Our target is a CheW-like domain-containing protein from Halomonadaceae: MGSVTCVCFDACGYRWALEARHVRRIDSTLSLARHAAFETLLCDSPGQPTRWLTLVDRQGPWQLGLPSDSVLLPLPSAALHPLPPLLAARVRHPALCGIAVVAQSLTLLLNGAQLRLPTTSGSVGEP

We start from this nanobody, numbered sequentially along its chain: EVQLVESGGGQVETGGSLRLSCQASGSTDSIYFMAWFRQRPGKEREFVATIDWSGGSPTYGSSVKGRFTISRDNAKSTVYLQMNSLKPEDTAVYYCYANTDYSESWGQGTQVTVSS

Modelled complex:
Amino acid sequence: MGSVTCVCFDACGYRWALEARHVRRIDSTLSLARHAAFETLLCDSPGQPTRWLTLVDRQGPWQLGLPSDSVLLPLPSAALHPLPPLLAARVRHPALCGIAVVAQSLTLLLNGAQLRLPTTSGSVGEP
Amino acid sequence: EVQLVESGGGQVETGGSLRLSCQASGSTDSIYFMAWFRQRPGKEREFVATIDWSGGSPTYGSSVKGRFTISRDNAKSTVYLQMNSLKPEDTAVYYCYANTDYSESWGQGTQVTVSS
Repeated sequence: MGSVTCVCFDACGYRWALEARHVRRIDSTLSLARHAAFETLLCDSPGQPTRWLTLVDRQGPWQLGLPSDSVLLPLPSAALHPLPPLLAARVRHPALCGIAVVAQSLTLLLNGAQLRLPTTSGSVGEP
Repeated sequence: EVQLVESGGGQVETGGSLRLSCQASGSTDSIYFMAWFRQRPGKEREFVATIDWSGGSPTYGSSVKGRFTISRDNAKSTVYLQMNSLKPEDTAVYYCYANTDYSESWGQGTQVTVSS
């Protein structure tokens, strides 16, 4: 039975997952100028990250701050489903691409390649 | 194409120590980071510790912070896990993990048993 290894974490009242192949490093400290807390980026909330994932977007490496410990889990491929439209409307993030249901627990799937830092200049009207 | 071999598991009494090793071979220059995970009986695999190739600070799971230390020997492509103050709940199969550009690799695991 096939599976996908994901980095899993709790934030903003939900459980999230992104494929481990998109994560370059996991650190306890911030080291890159390009960074954002997960809660700030996806939940418009202040964050106090305890864990930092290094991801890559079109501008290069950056760090995503997580409020909780991350866990690597093999998620069964059969448990992965497309994003239901009502859920997509509630979260409204281009990186949200699906869900996983394992043991009656819902996990929101993120496409790590679509997670990006917002630009801080030039592109007026971004958020 | 990274192969991982764990060693150093065994039986130890509560309060004791063990040191695990993970030797990487193959395309080791493609590794982004290495980590230790464990699987307790009947439970999902859980994160224990990670270390990167560039020498950044190690990261630990909350249940082992302060008791376990991850380290590496870059010349030998080897990662170690020093486990101190062991408790019965640390009993698990410990797995070495490596993440690369295109894939991941897991070792076959080494059993650690902590007796009362």

Every structure and binding outcome here is a computed prediction, with no experiment behind it.

We begin with Y32→G, in the binder's CDR1, which is predicted to strengthen binding. The tyrosine lies against target R24 and hydrogen-bonds to it, whereas glycine only brushes the target from R24 to I26. The binder shifts: its D101 gains a salt bridge to target R24, and its S57 and T59 gain hydrogen bonds to target R51. In exchange, binder D52 loses its salt bridge to target R25, and binder N99 its bond to the backbone of target V23. Removing the ring may let the loops settle more favorably. This variant becomes the current lead.

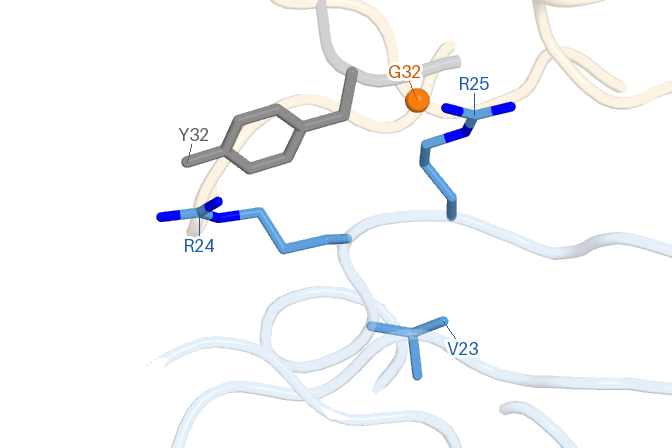
Y32→G beside target V23, R24 and R25, with the old side chain in gray, the new residue in orange and the target in blue. Each close-up shows one of several predicted models, with close polar atoms joined by dashes; the text counts only contacts that most of the models share.

The next step is S54→D, in CDR2, and the predicted interaction suffers badly. The serine sits at the fringe of target R25 and D27, so an aspartate could meet either an opposite charge or a like one. The variant cannot be placed reliably on the target, however, and we have no contacts to explain the loss. We keep the serine.

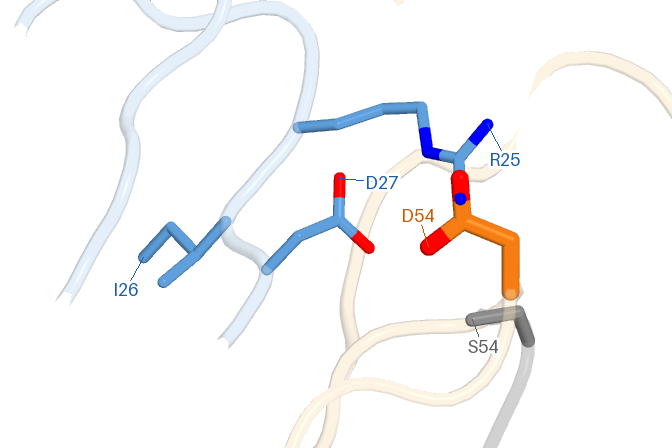
S54→D laid onto the earlier pose, near target R25, I26 and D27.

Now take the binder carrying F33→Y/S57→E/Y97→H, which is predicted to fall far short of the current lead. Beforehand, F33 rests on target V23, R25, I26 and L72, S57 hydrogen-bonds to target S28 and R51, and Y97 lies against target T5 and L72. Afterward, there is no dependable binding arrangement. A hydroxyl may be unwelcome in the largely nonpolar surroundings of F33, but we cannot separate the three substitutions, and none is kept.

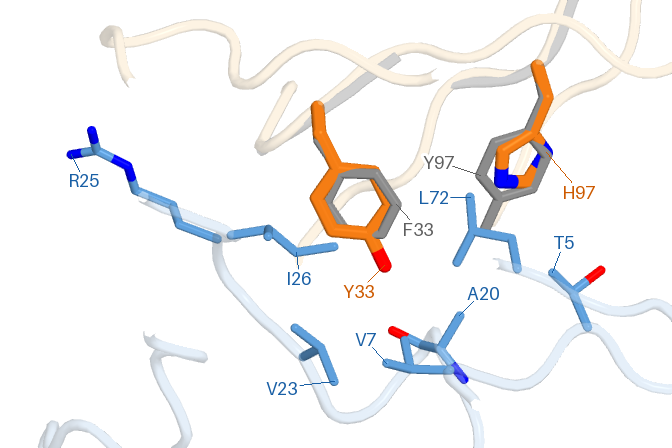
F33→Y/Y97→H laid onto the earlier pose, among target residues including T5, V23, I26 and L72.

For S57→W, in CDR2, the prediction is reduced affinity. Like the serine, tryptophan makes a hydrogen bond to target S28 and a backbone hydrogen bond with target R51, and it adds packing against S28. These contacts do not explain the decline, though they remind us that touching more of the target need not help. Serine stays.

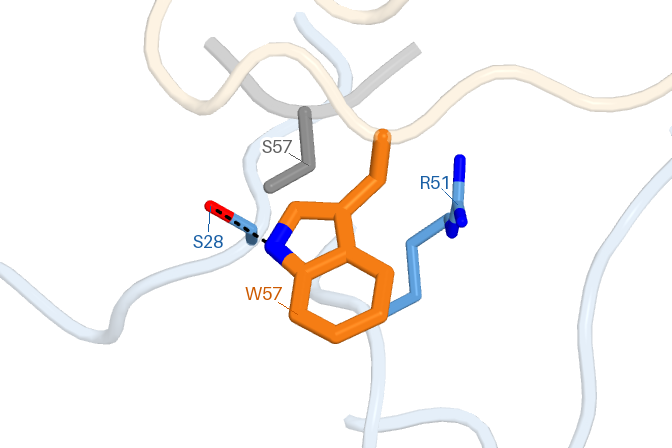
S57→W beside target S28 and R51.

What we model next is D52→G, also in CDR2, and it appears to impair binding. The aspartate presses against target I26 while sitting close to another negative charge, target D27. Glycine removes that repulsion but hardly reaches I26. Presumably, having a side chain against this strand is worth more than the electrostatic relief, and the current lead stands.

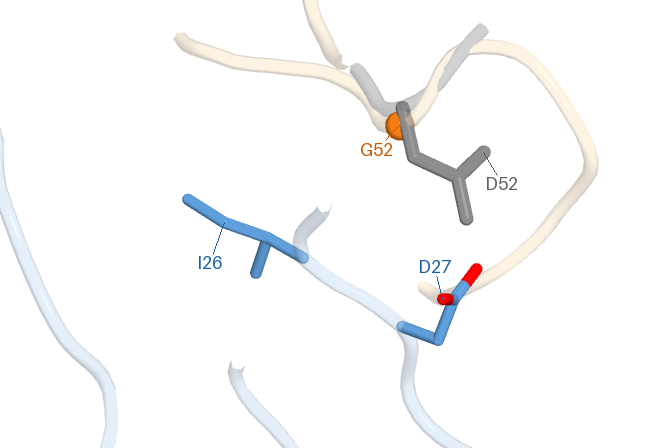
D52→G beside target I26 and D27.

D52→N/Y97→L strengthens predicted binding. Asparagine is about the size of aspartate, but it is neutral and can donate hydrogen bonds. Where two acids were neighbors, binder N52 now bonds to target D27, as well as to the backbone of target I26, and leans on target R25. In CDR3, leucine gives up the tyrosine's packing on target T5 and L72, only grazing T5.

The binder also shifts, gaining hydrogen bonds from its S54 to target R25 and from its N99 to target V23, while losing those to target R51 and the contact of its F33 with R25. The amide is a plausible source of the gain, although this step does not isolate it. Both substitutions go forward.

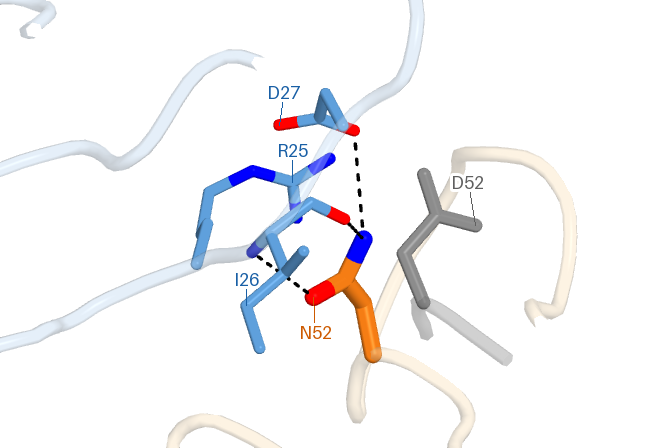
D52→N beside target R25, I26 and D27.

With F33→I/Y102→W/E104→W, the modeled interaction suffers severely. In the current lead, F33 covers target V23 and I26, Y102 just reaches target R21, and E104 hydrogen-bonds to both the side chain and backbone of target T5. The variant finds no convincing placement. Losing the flat ring, losing the glutamate's bonds or crowding CDR3 with tryptophans could each be responsible. We discard all three.

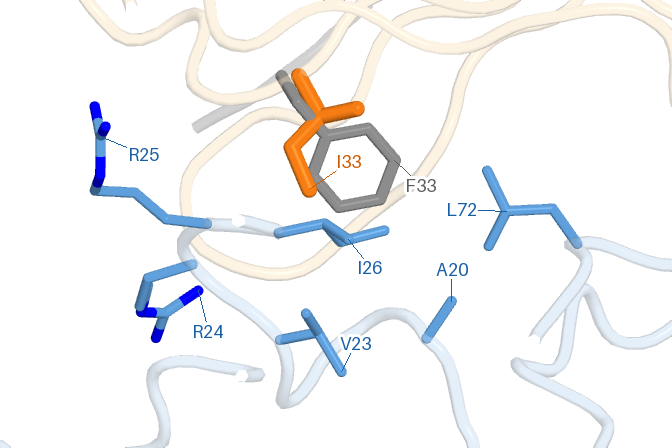
F33→I among target residues including V23, I26 and L72.

Here is the binder with T59→I, which is expected to outperform the current lead. This CDR2 threonine has only a glancing contact with target R51, having lost its hydrogen bond there. Isoleucine keeps the branched shape, trades the hydroxyl for more hydrocarbon and settles against target I26. That nonpolar pairing probably accounts for the gain, and we carry it forward.

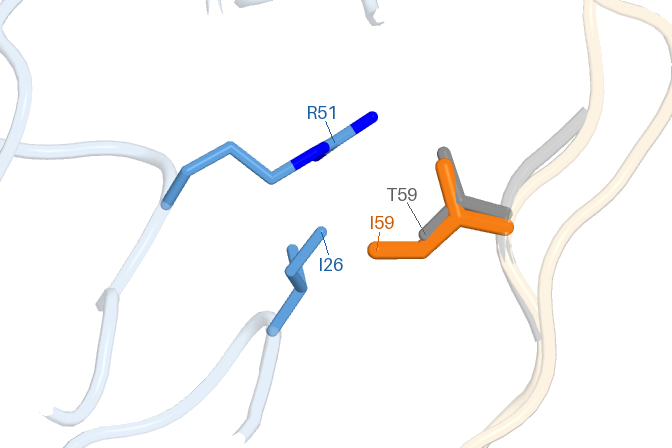
T59→I beside target I26 and R51.

The combination G32→N/S54→D/L97→Q is classed as enhancing predicted affinity. N32 rests on target R24, which glycine scarcely reached. D54 forms a salt bridge with target R25 in place of the serine's backbone hydrogen bond, and binder G55 now supplies such a bond. Q97 turns a faint contact with target T5 into packing and a hydrogen bond. Elsewhere, binder F33 regains target L72, while binder N99 lets go of target A20 and V23.

Remember that S54→D alone did very poorly. One possible difference is that binder position 52 is now neutral, so less negative charge gathers near target D27. We cannot credit any single substitution, and the three together become the current lead.

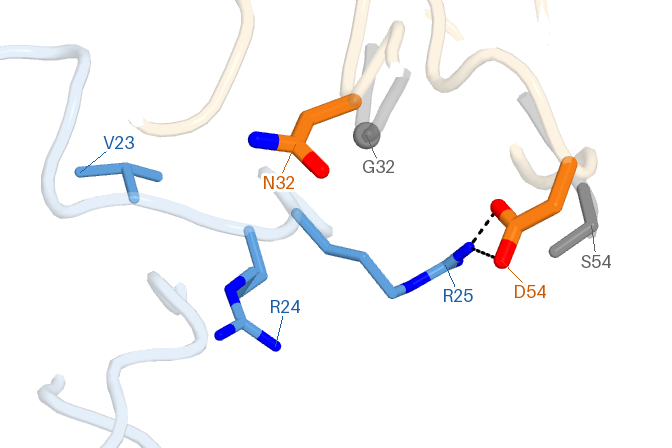
G32→N/S54→D beside target V23, R24 and R25.

Next we model F33→G/D101→E/Y102→L, and it appears to impair binding greatly. Glycine removes the ring that sits on target V23, I26 and L72. Glutamate keeps the charge with which D101 pairs with target R24, but lengthens its reach, and leucine replaces a tyrosine that only skims target R21. No trustworthy complex emerges. The uncovered nonpolar patch is a reasonable suspect, though unproven, and we keep none of these.

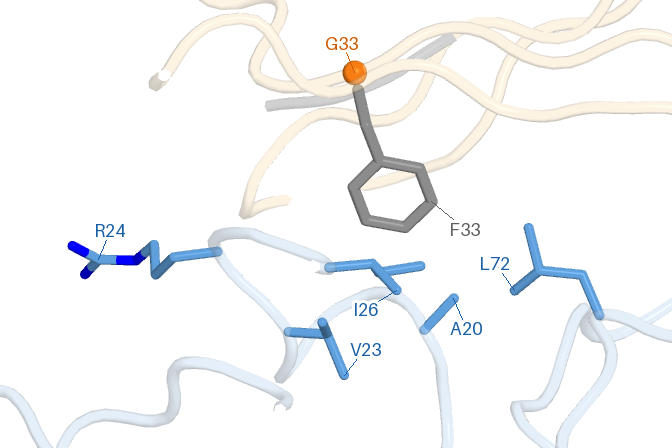
F33→G laid onto the earlier pose, near target residues including V23, I26 and L72.

Y102→P, in CDR3, leaves predicted binding about unchanged. Both residues make only slight contact with target R21, and neighboring binder D101 loses its packing on target R24 but keeps the salt bridge. Tolerance of so drastic a swap suggests that this side chain contributes little. The current lead keeps its tyrosine.

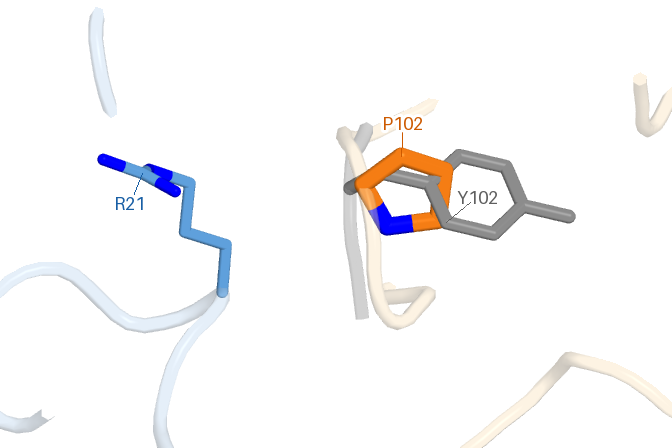
Y102→P beside target R21.

The predicted interaction of the F33→K variant suffers heavily. Phenylalanine lies on target V23, I26 and L72, and with lysine the binder has no reliable position. This time the substitution stands alone, so we can assign the loss to position 33. A flexible, charged side chain is probably a poor match for three hydrocarbon partners, which cannot replace the water around its charge. We keep phenylalanine.

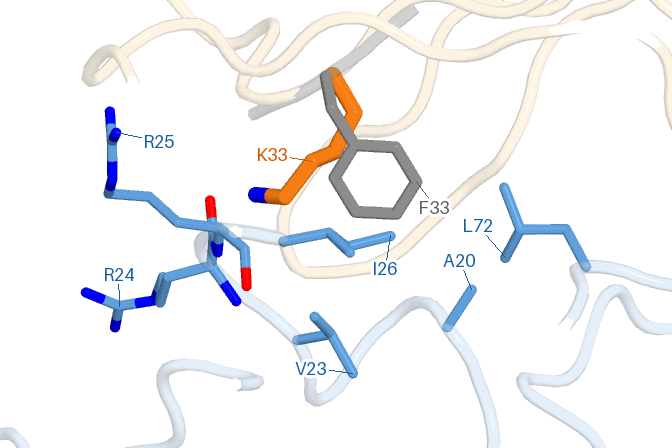
F33→K laid onto the earlier pose, near target residues including V23, I26 and L72.

Consider now the binder carrying E104→L, which is computed to bind far less well than the current lead. Leucine still lies against target T5, but it cannot make the glutamate's hydrogen bonds to that residue's hydroxyl and backbone. Binder F33 also slips off target L72, and binder D101 loses its packing on target R24, although binder N99 recovers a bond to the backbone of target A20. The glutamate's bonds seem to anchor CDR3, and it stays.

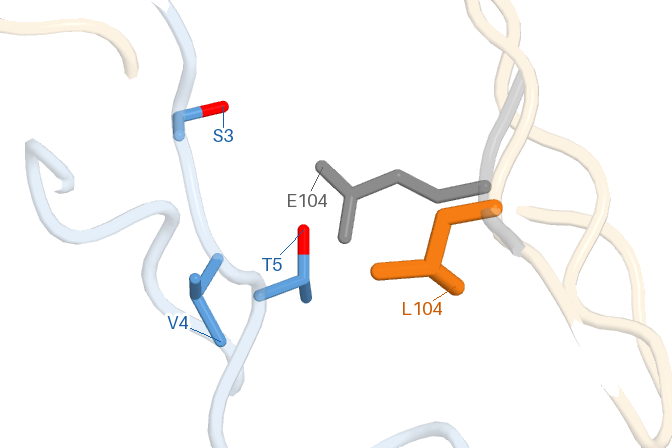
E104→L beside target S3, V4 and T5.

D54→K comes out as roughly neutral for predicted affinity. The salt bridge to target R25 disappears, and K54 makes a backbone hydrogen bond with that arginine while binder G55 loses its own. If reversing the charge costs so little, the salt bridge is probably less important than it looks. With nothing gained, aspartate remains.

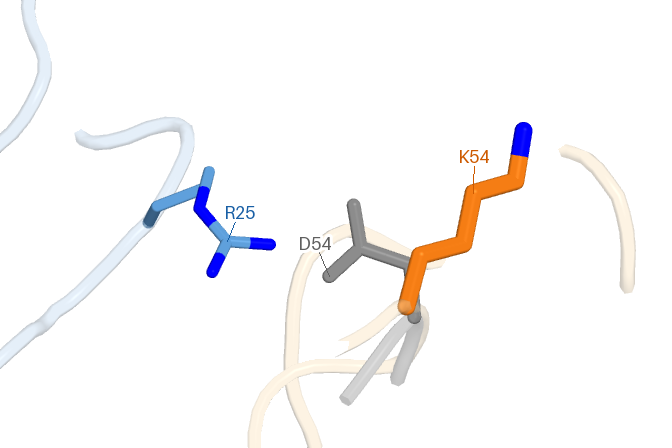
D54→K beside target R25.

What we model in this step is N32→K/F33→H/T50→S, and it appears to impair binding sharply. In the current lead, N32 meets target R24, F33 covers its nonpolar patch, and T50 rests on target L72. The variant docks differently: binder K32 lies on target S31, binder H33 on target L32, and binder S50 just grazes target P61. More polar residues may loosen the hold on the original patch, but their separate effects are unknown. We set the variant aside.

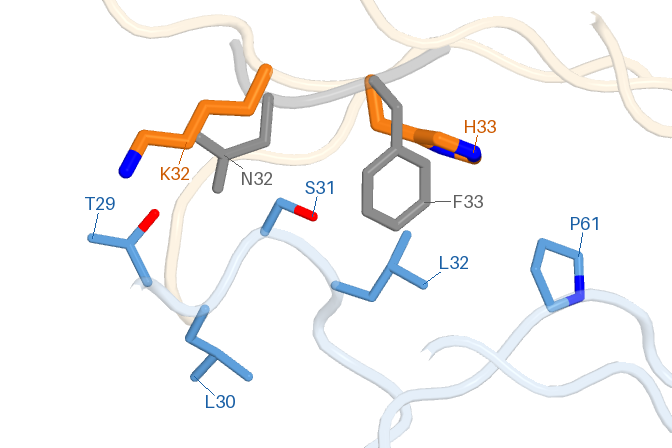
N32→K/F33→H with the old binder laid onto the new pose, near target residues including S31, L32 and P61.

The best design overall therefore carries Y32→N/D52→N/S54→D/T59→I/Y97→Q. Its interface is confidently modeled, and it is predicted to bind far better than our starting nanobody. Its sequence is: EVQLVESGGGQVETGGSLRLSCQASGSTDSINFMAWFRQRPGKEREFVATINWDGGSPIYGSSVKGRFTISRDNAKSTVYLQMNSLKPEDTAVYYCQANTDYSESWGQGTQVTVSS

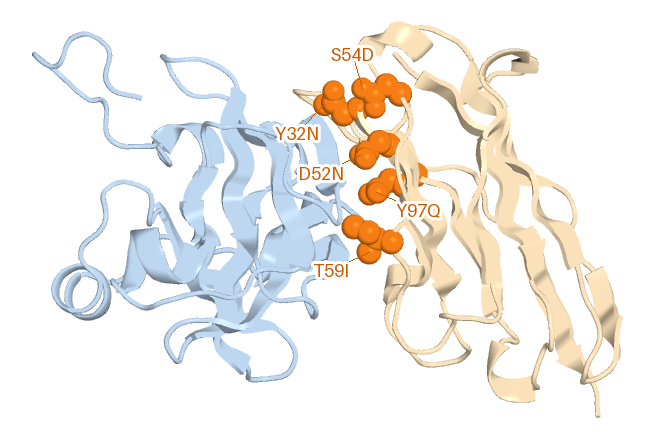
The whole final complex, with the target pale blue, the binder pale orange and side chains that differ from the start as orange spheres.

So what does this target want? The predictions favor nonpolar cover for target V23, I26 and L72, supplied by phenylalanine at binder position 33 and supported by isoleucine at 59. The binder's F37, R45, F47, T50 and W106 extend the packing across target V71, L72 and P74, although none is tested alone.

Around that patch, they favor matched polar partners. Glutamate at binder position 104 hydrogen-bonds to target T5, and aspartate at 101 pairs with target R24. Neutral amides also appear suitable, with binder N52 at target I26 and D27, binder Q97 at target T5 and binder N32 at target R24, though each arrived alongside other substitutions. Binder positions 54 and 102 look more forgiving in the final design.

The predictions argue against replacing binder F33, since every variant that does so fares far worse. They also disfavor leucine at binder position 104, glycine at 52, tryptophan at 57 and, more tentatively, acids at both 52 and 54 beside target D27.